Minibinder variants against a Streptomyces CSD domain-containing protein

The binder covers a two-part surface on its target, a CSD domain-containing protein from Streptomyces. A loop presents a glutamate and an alanine, and a neighbouring helical region presents a glutamine, a proline, two threonines, an arginine and a methionine.

Target sequence: MATGKVQQWDEAQGEGKIKEDQAGAQLEFSSQDLAQPTDRMTLRRGDKVQFRVDEPGHAADIEKA

Starting binder, 94 residues: GYVRLGNLTISERDVNTIRDLYKKFGLSKEFNDFIESLKKGPSKEELEEIAYDFFIKGVNAVQEAYKQGKISPKEYNDALEKFAKFHVAVKSSQ

Predicted complex (target, then binder):
């Protein structure tokens, strides 16, 4: 389980980016990667999140920390 | 076209899209209640709460339908996208 901060979030398109804490890597995600679908409507840049890196460059099972 | 709902000016097409989605999932009363709330001219802060409460109901209904196998993954994602786009439009139209 990794942690990071939401770097970008486009609610209307359902697309975003996370900056991962340890390595500073930029990870992409979509609304389908949110563990709670309602978080789509409240996510903001700077929100702390925990997640799984399921592929290089991609975050999944994203929850607010 | 556009319609005036309280202090909001919002696309008629967007309103009709959301009405049809809520009707499809048995939430016509919730849609009508939402529209009546907007007509009262809520403050910006009140509008954010009203919109959030309204869209949570739609998202929960769509999620439940998907979990029960009543809609496809494509239908599920399309509905959530429409909810989010309308939510942004409501927040930005004031």
């Amino acid at each position: 389980m990794a942690t990071g901060k939401v770097q970008q979030w486009d609610e209307a398109q359902g697309e975003g980016k996370i900056k991962e804490d340890q390595a500073g890597a930029q990870l992409e995600f979509s609304s389908q990667d949110l563990a709670q679908p309602t978080d789509r409507m409240t996510l903001r840049r700077g929100d702390k999140v925990q997640f799984r890196v399921d592929e290089p460059g991609h975050a999944a099972d994203i929850e607010k920390a | 076209g556009y319609v005036r709902l309280g202090n909001l000016t919002i696309s008629e097409r967007d309103v009709n899209t959301i009405r049809d989605l809520y009707k499809k999932f048995g939430l016509s009363k919730e849609f009508n209640d939402f529209i009546e709330s907007l007509k009262k001219g809520p403050s910006k802060e009140e509008l954010e709460e009203i919109a959030y409460d309204f869209f949570i109901k739609g998202v929960n209904a769509v999620q439940e339908a998907y979990k029960q196998g009543k809609i496809s993954p494509k239908e599920y994602n399309d509905a959530l996208e429409k909810f989010a786009k309308f939510h942004v439009a409501v927040k930005s139209s004031q």

Binder helix 3 lies against target P37, T38, M41 and T42. Binder helix 4 meets the target loop at E11 and A12 and also reaches target Q32, R40 and M41. Nothing here has been assayed: all structures and effects on binding are a model's predictions. Each trial changes the binder and is compared with the parent, the best design up to that point.

Trial 1. Computationally, the binder carrying K85Q binds comparably to the parent. On helix 4, binder K85 rests against target A12, whereas glutamine only grazes it. Elsewhere, binder E81 gains a salt bridge to target R40 and binder A84 loses contact with target E11. These shifts may offset one another, and the change is not kept.

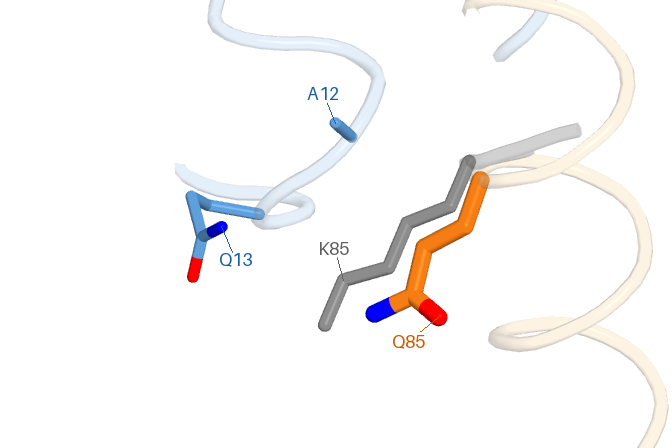
K85Q beside target A12 and Q13, with the old side chain in gray, the new one in orange and target residues in blue. Each close-up shows one of several predicted models, with close polar atoms joined by dashes; the description keeps to bonds found in a majority of the models.

Trial 2. Versus the parent, L80E/V88K is predicted to bind worse. On helix 4, binder L80 only brushes target R40, while binder V88 sits against target E11 and A12. The variant cannot be placed reliably, so its contacts are unknown. Trading two hydrophobic side chains for charged ones may cost packing, but neither change can be singled out. The parent stays.

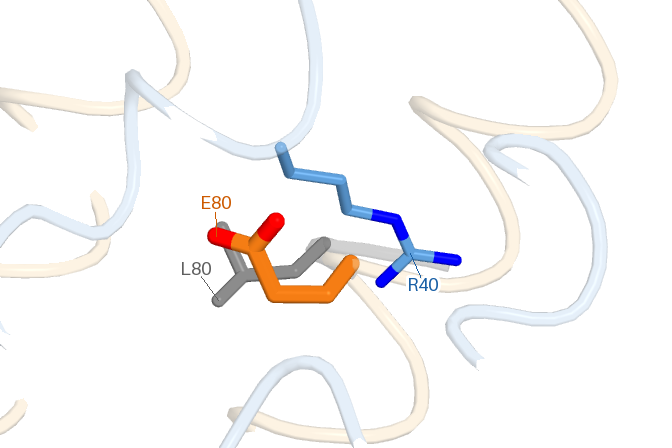
L80E near target R40, with the variant overlaid on the parent's pose.

Trial 3. The predicted effect of E81D/K85I on binding is strongly favorable. On helix 4, binder E81 has only marginal contact with target A12 and R40, whereas the shorter aspartate forms a salt bridge with that arginine. Binder I85 lies against target A12, as the lysine does. A better-placed carboxylate is a plausible reason for the gain, though this trial does not separate the changes. The variant becomes the parent.

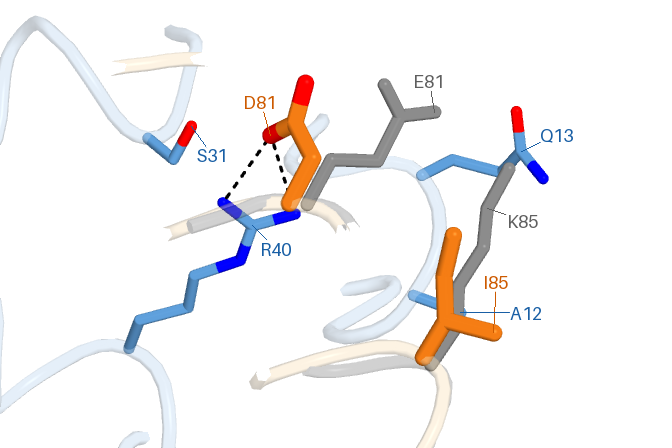
E81D/K85I with target A12, Q13, S31 and R40.

Trial 4. Predicted affinity for the target after V59Q/H87F is greatly reduced. In the parent, V59 on helix 3 contacts target T38, and H87 on helix 4 lies against target E11 and M41, hydrogen bonding to the glutamate. The variant has no dependable modelled position. Phenylalanine cannot make that hydrogen bond, and glutamine is longer and more polar than valine, so either could contribute. Both are dropped.

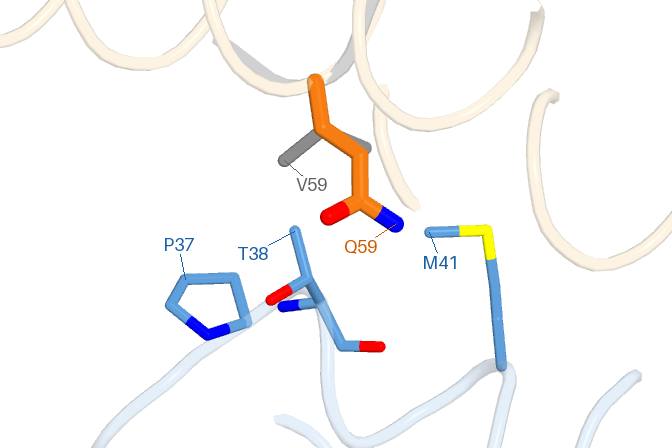
V59Q overlaid on the parent's pose, with target P37, T38 and M41.

Trial 5. Computationally, the binder carrying L80I/H87A binds far less favorably than the parent. Binder residue 80 skims target P37 and R40 as either leucine or isoleucine. Binder A87 still contacts target M41 but loses the histidine's hydrogen bond and packing with target E11. Binder A84 and I85 also lose contact with the target loop, although helix 3 gains contacts. A looser hold on the loop may explain the result, and the parent stays.

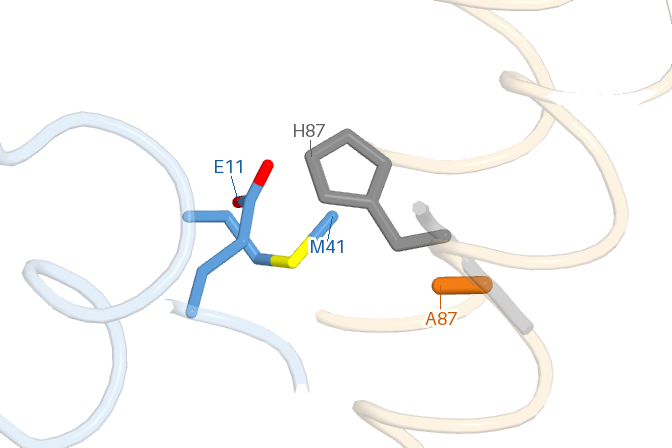
H87A with target E11 and M41.

Trial 6. Versus the parent, A84E/K91V is predicted to bind far worse. On helix 4, binder A84 fits against target E11 and R40, and in this parent K91 lies near the like-charged target R44. No reliable complex emerges for the variant. A glutamate at binder position 84 could crowd the site and repel target E11, outweighing any relief from removing the lysine. Neither change is kept.

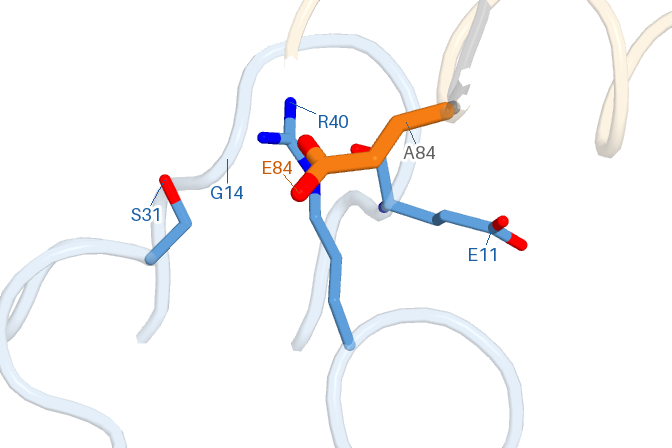
A84E overlaid on the parent's pose, with target E11, G14, S31 and R40.

Trial 7. The modelled effect of Y52N/D81E on binding is strongly unfavorable. On helix 3, binder Y52 rests on target T42, while the smaller asparagine hardly reaches target M41 or T42. Restoring glutamate at binder position 81 loses the salt bridge to target R40, and binder N77 loses contact with target Q32. Both helices give up contacts, so the cost may be shared. The parent stays.

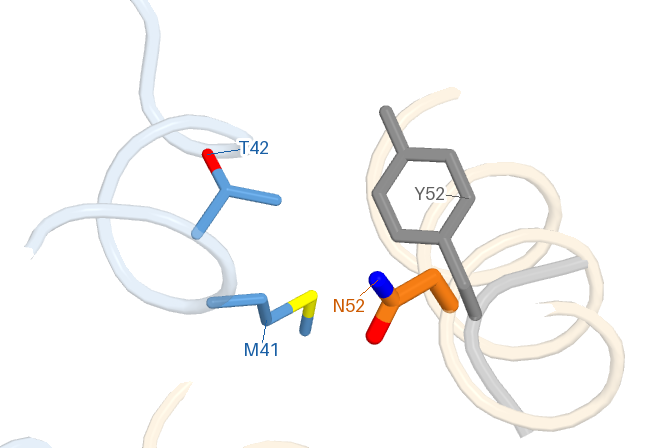
Y52N with target M41 and T42.

Trial 8. Computed affinity after A84M/H87R is greatly reduced. In the parent, both positions contact target E11, with A84 also meeting target R40 and H87 meeting target M41. The variant's placement is too uncertain to assign contacts. Two longer side chains may be hard to fit where helix 4 approaches the target closely. Both changes are dropped.

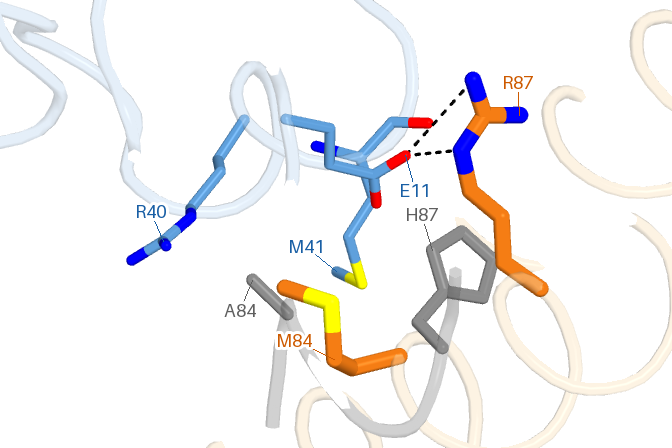
A84M/H87R with target E11, R40 and M41.

Trial 9. Computationally, the binder carrying A84K/K91M binds much less favorably than the parent. Methionine removes the binder's positive charge near target R44, but lysine puts a long, positive side chain where alanine meets target E11 and R40. With no trustworthy pose for the variant, crowding and repulsion from target R40 remain only possible explanations. The parent stays.

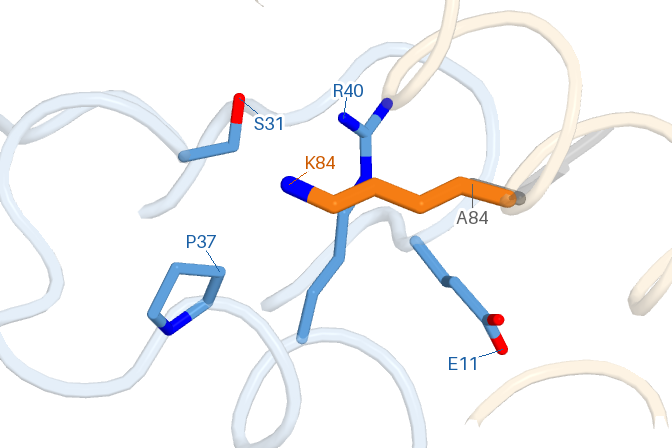
A84K overlaid on the parent's pose, with target E11, S31, P37 and R40.

Trial 10. Versus the parent, I10L/Y52L is predicted to bind better. Binder position 10, on strand 2, has no stable target contact before or after. Binder L52 keeps the tyrosine's contact with target T42, so that contact needs no aromatic ring, and binder V59 gains packing against target M41. The smaller leucine may let helix 3 settle better, though an indirect effect of I10L is possible. Both changes are carried forward.

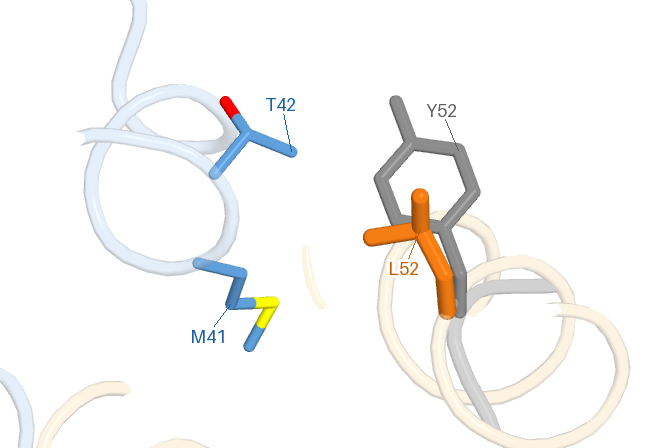
Y52L with target M41 and T42.

Trial 11. The predicted effect of F55W/I85V on binding is strongly unfavorable. On helix 3, binder W55 contacts target M41 as phenylalanine does, but binder V59 loses its packing against target P37 and M41. Binder V85 only grazes target A12, which isoleucine reaches well. The larger ring may prop helix 3 away from the target, although the changes are not tested separately. Neither is kept.

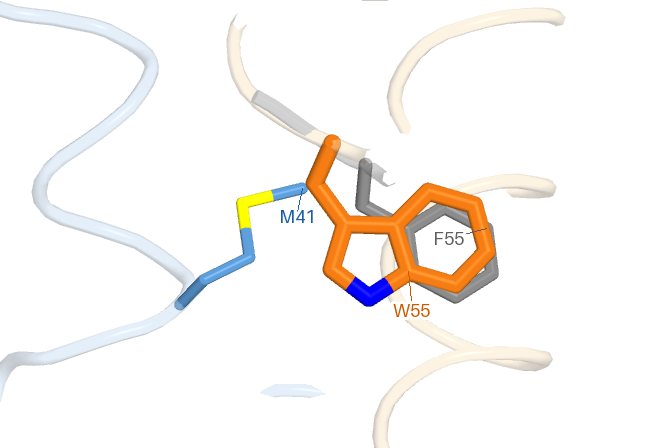
F55W with target M41.

Trial 12. Modelled affinity after V59H/I85E is sharply reduced. Binder H59 meets target P37, T38 and M41, as valine does. However, binder I56 and Q63 lose target T38 and P37 respectively, while binder L52 gains target M41. Binder E85 retains little of the isoleucine's contact with target A12. The bulkier histidine may shift helix 3, and the new glutamate may be poorly suited to the acidic target loop. The parent stays.

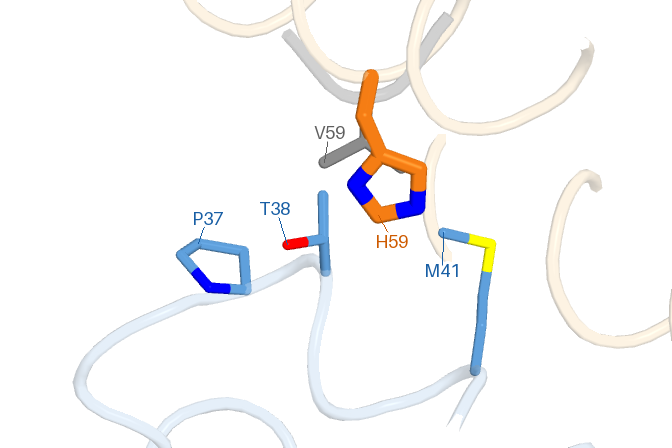
V59H with target P37, T38 and M41.

Trial 13. Computationally, the binder carrying A84Y/H87R binds far less favorably than the parent. Binder Y84 keeps the alanine's contacts and adds hydrogen bonds to the backbone and side chain of target E11. Binder R87 replaces the histidine's hydrogen bond to that glutamate with a salt bridge and still meets target M41. Elsewhere, binder D81 loses its salt bridge to target R40, and binder N77 and V59 lose target Q32 and M41 respectively. The larger side chains seem to gain local bonds at the expense of the wider fit, and both are dropped.

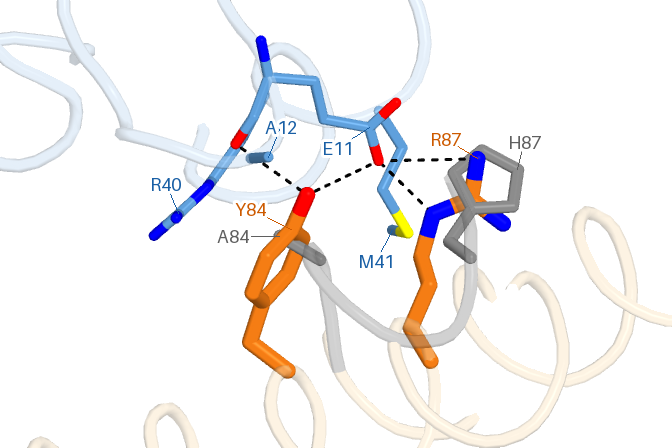
A84Y/H87R with target E11, A12, R40 and M41.

Trial 14. Versus the parent, D20E/I56A is predicted to bind about equally well. Binder position 20, on helix 1, makes no lasting target contact in either form. On helix 3, shortening binder I56 removes most of its contact with target T38, and binder V59 loses target M41. These contacts appear to be dispensable in this setting. The parent stays.

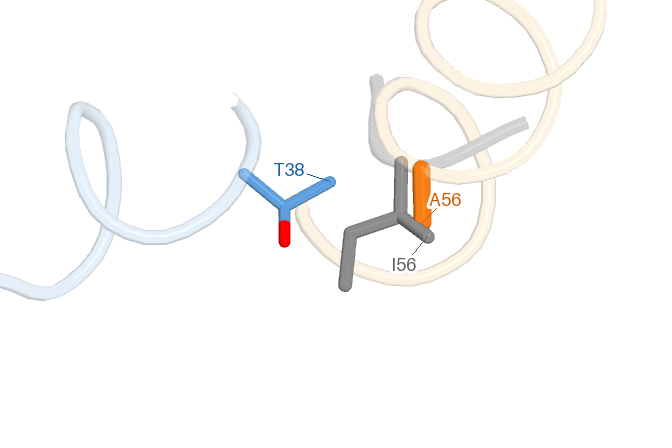
I56A with target T38.

Trial 15. The computed effect of I85K on binding is roughly neutral. Binder K85 lies against target A12, as isoleucine does, and adds a hydrogen bond to its backbone. Undoing this half of trial 3 makes little difference, which suggests that E81D supplies most of that gain. The parent keeps I85.

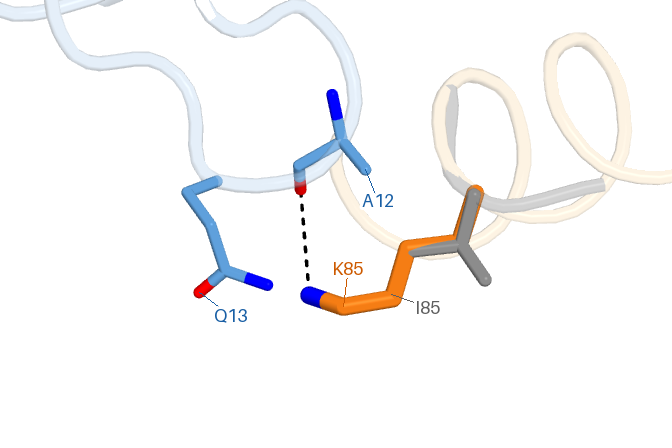
I85K with target A12 and Q13.

Trial 16. Predicted affinity after Q63M/V88K is greatly reduced. On helix 3, binder M63 preserves the glutamine's contact with target P37. Binder K88 exchanges the valine's packing against target E11 and A12 for a salt bridge to target D10. That charge pair may be a poor substitute for close packing. This fits trial 2 as well, although V88K has a companion change both times. The parent stays.

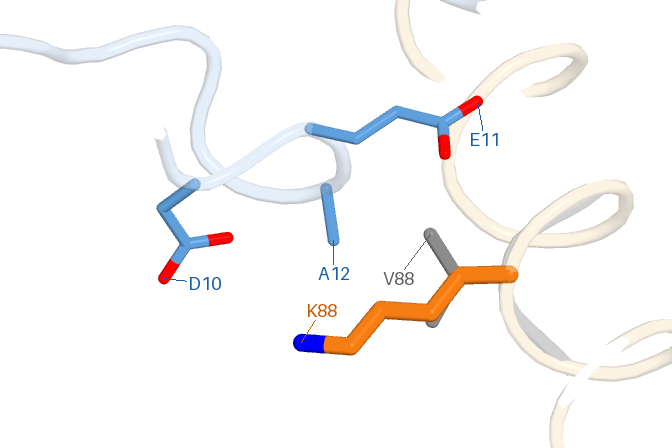
V88K with target D10, E11 and A12.

Trial 17. Computationally, the binder carrying F55Y binds far less favorably than the parent. Binder Y55 keeps target M41 and also reaches target T38, while binder L80 and V88 gain target P37 and M41 respectively. In exchange, binder V59 loses target M41, and binder A84 and I85 lose the target loop. The only chemical addition is a hydroxyl, which may be hard to accommodate without shifting the binder. The change is dropped.

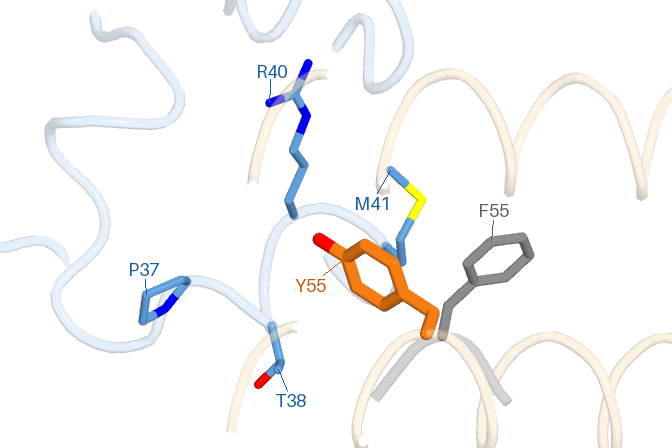
F55Y with target P37, T38, R40 and M41.

Trial 18. Versus the parent, F55A is predicted to bind better. Binder A55 still contacts target M41 despite losing the ring, so the contacts alone do not explain the gain. Together with the tyrosine and tryptophan variants, the result suggests that room beside this methionine is limited and a small side chain fits more easily. The change is kept.

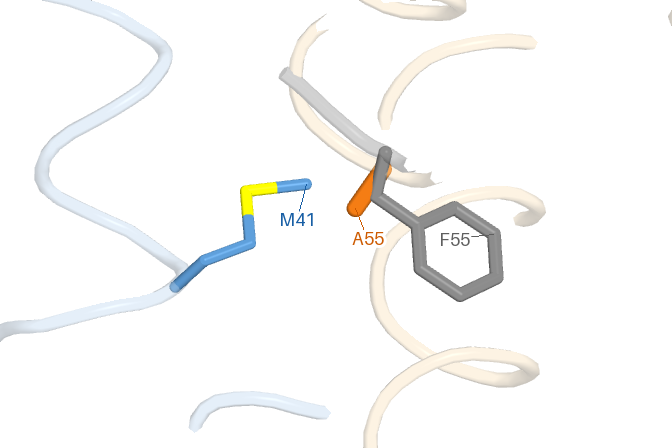
F55A with target M41.

The best design overall is the trial 18 variant, which carries I10L/Y52L/F55A/E81D/K85I relative to the start. It is predicted to bind far better than the starting binder, and its interface is modelled with confidence.

Final sequence: GYVRLGNLTLSERDVNTIRDLYKKFGLSKEFNDFIESLKKGPSKEELEEIALDFAIKGVNAVQEAYKQGKISPKEYNDALDKFAIFHVAVKSSQ

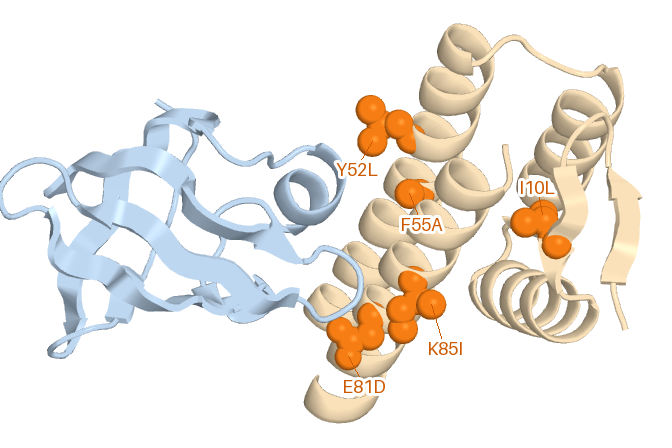
The whole final complex, with the target in pale blue, the binder in pale orange and side chains that differ from the start as orange spheres.

On binder helix 4, the predictions favor a compact fit with well-placed polar groups: aspartate at 81 to pair with target R40, histidine at 87 to hydrogen bond to target E11 and contact target M41, alanine at 84, and valine at 88 against the target loop. Binder K91 also pairs with target E11 in the final model. Binder position 85 is more tolerant, with lysine comparable to both isoleucine and glutamine.

On binder helix 3, the predictions favor small to medium nonpolar side chains: leucine at 52 against target T42, alanine at 55 against target M41, and valine at 59 across target P37, T38 and M41. Binder position 56 appears to accept either isoleucine or alanine.

The predictions argue most directly against tyrosine at binder position 55. With less certainty, because the evidence comes from paired changes, they also disfavor asparagine at 52, tryptophan at 55, larger polar residues at 59, bulk at 84, replacing the histidine at 87, and lysine at 88. In these models, an added hydrogen bond or salt bridge is best avoided when it costs the surrounding fit.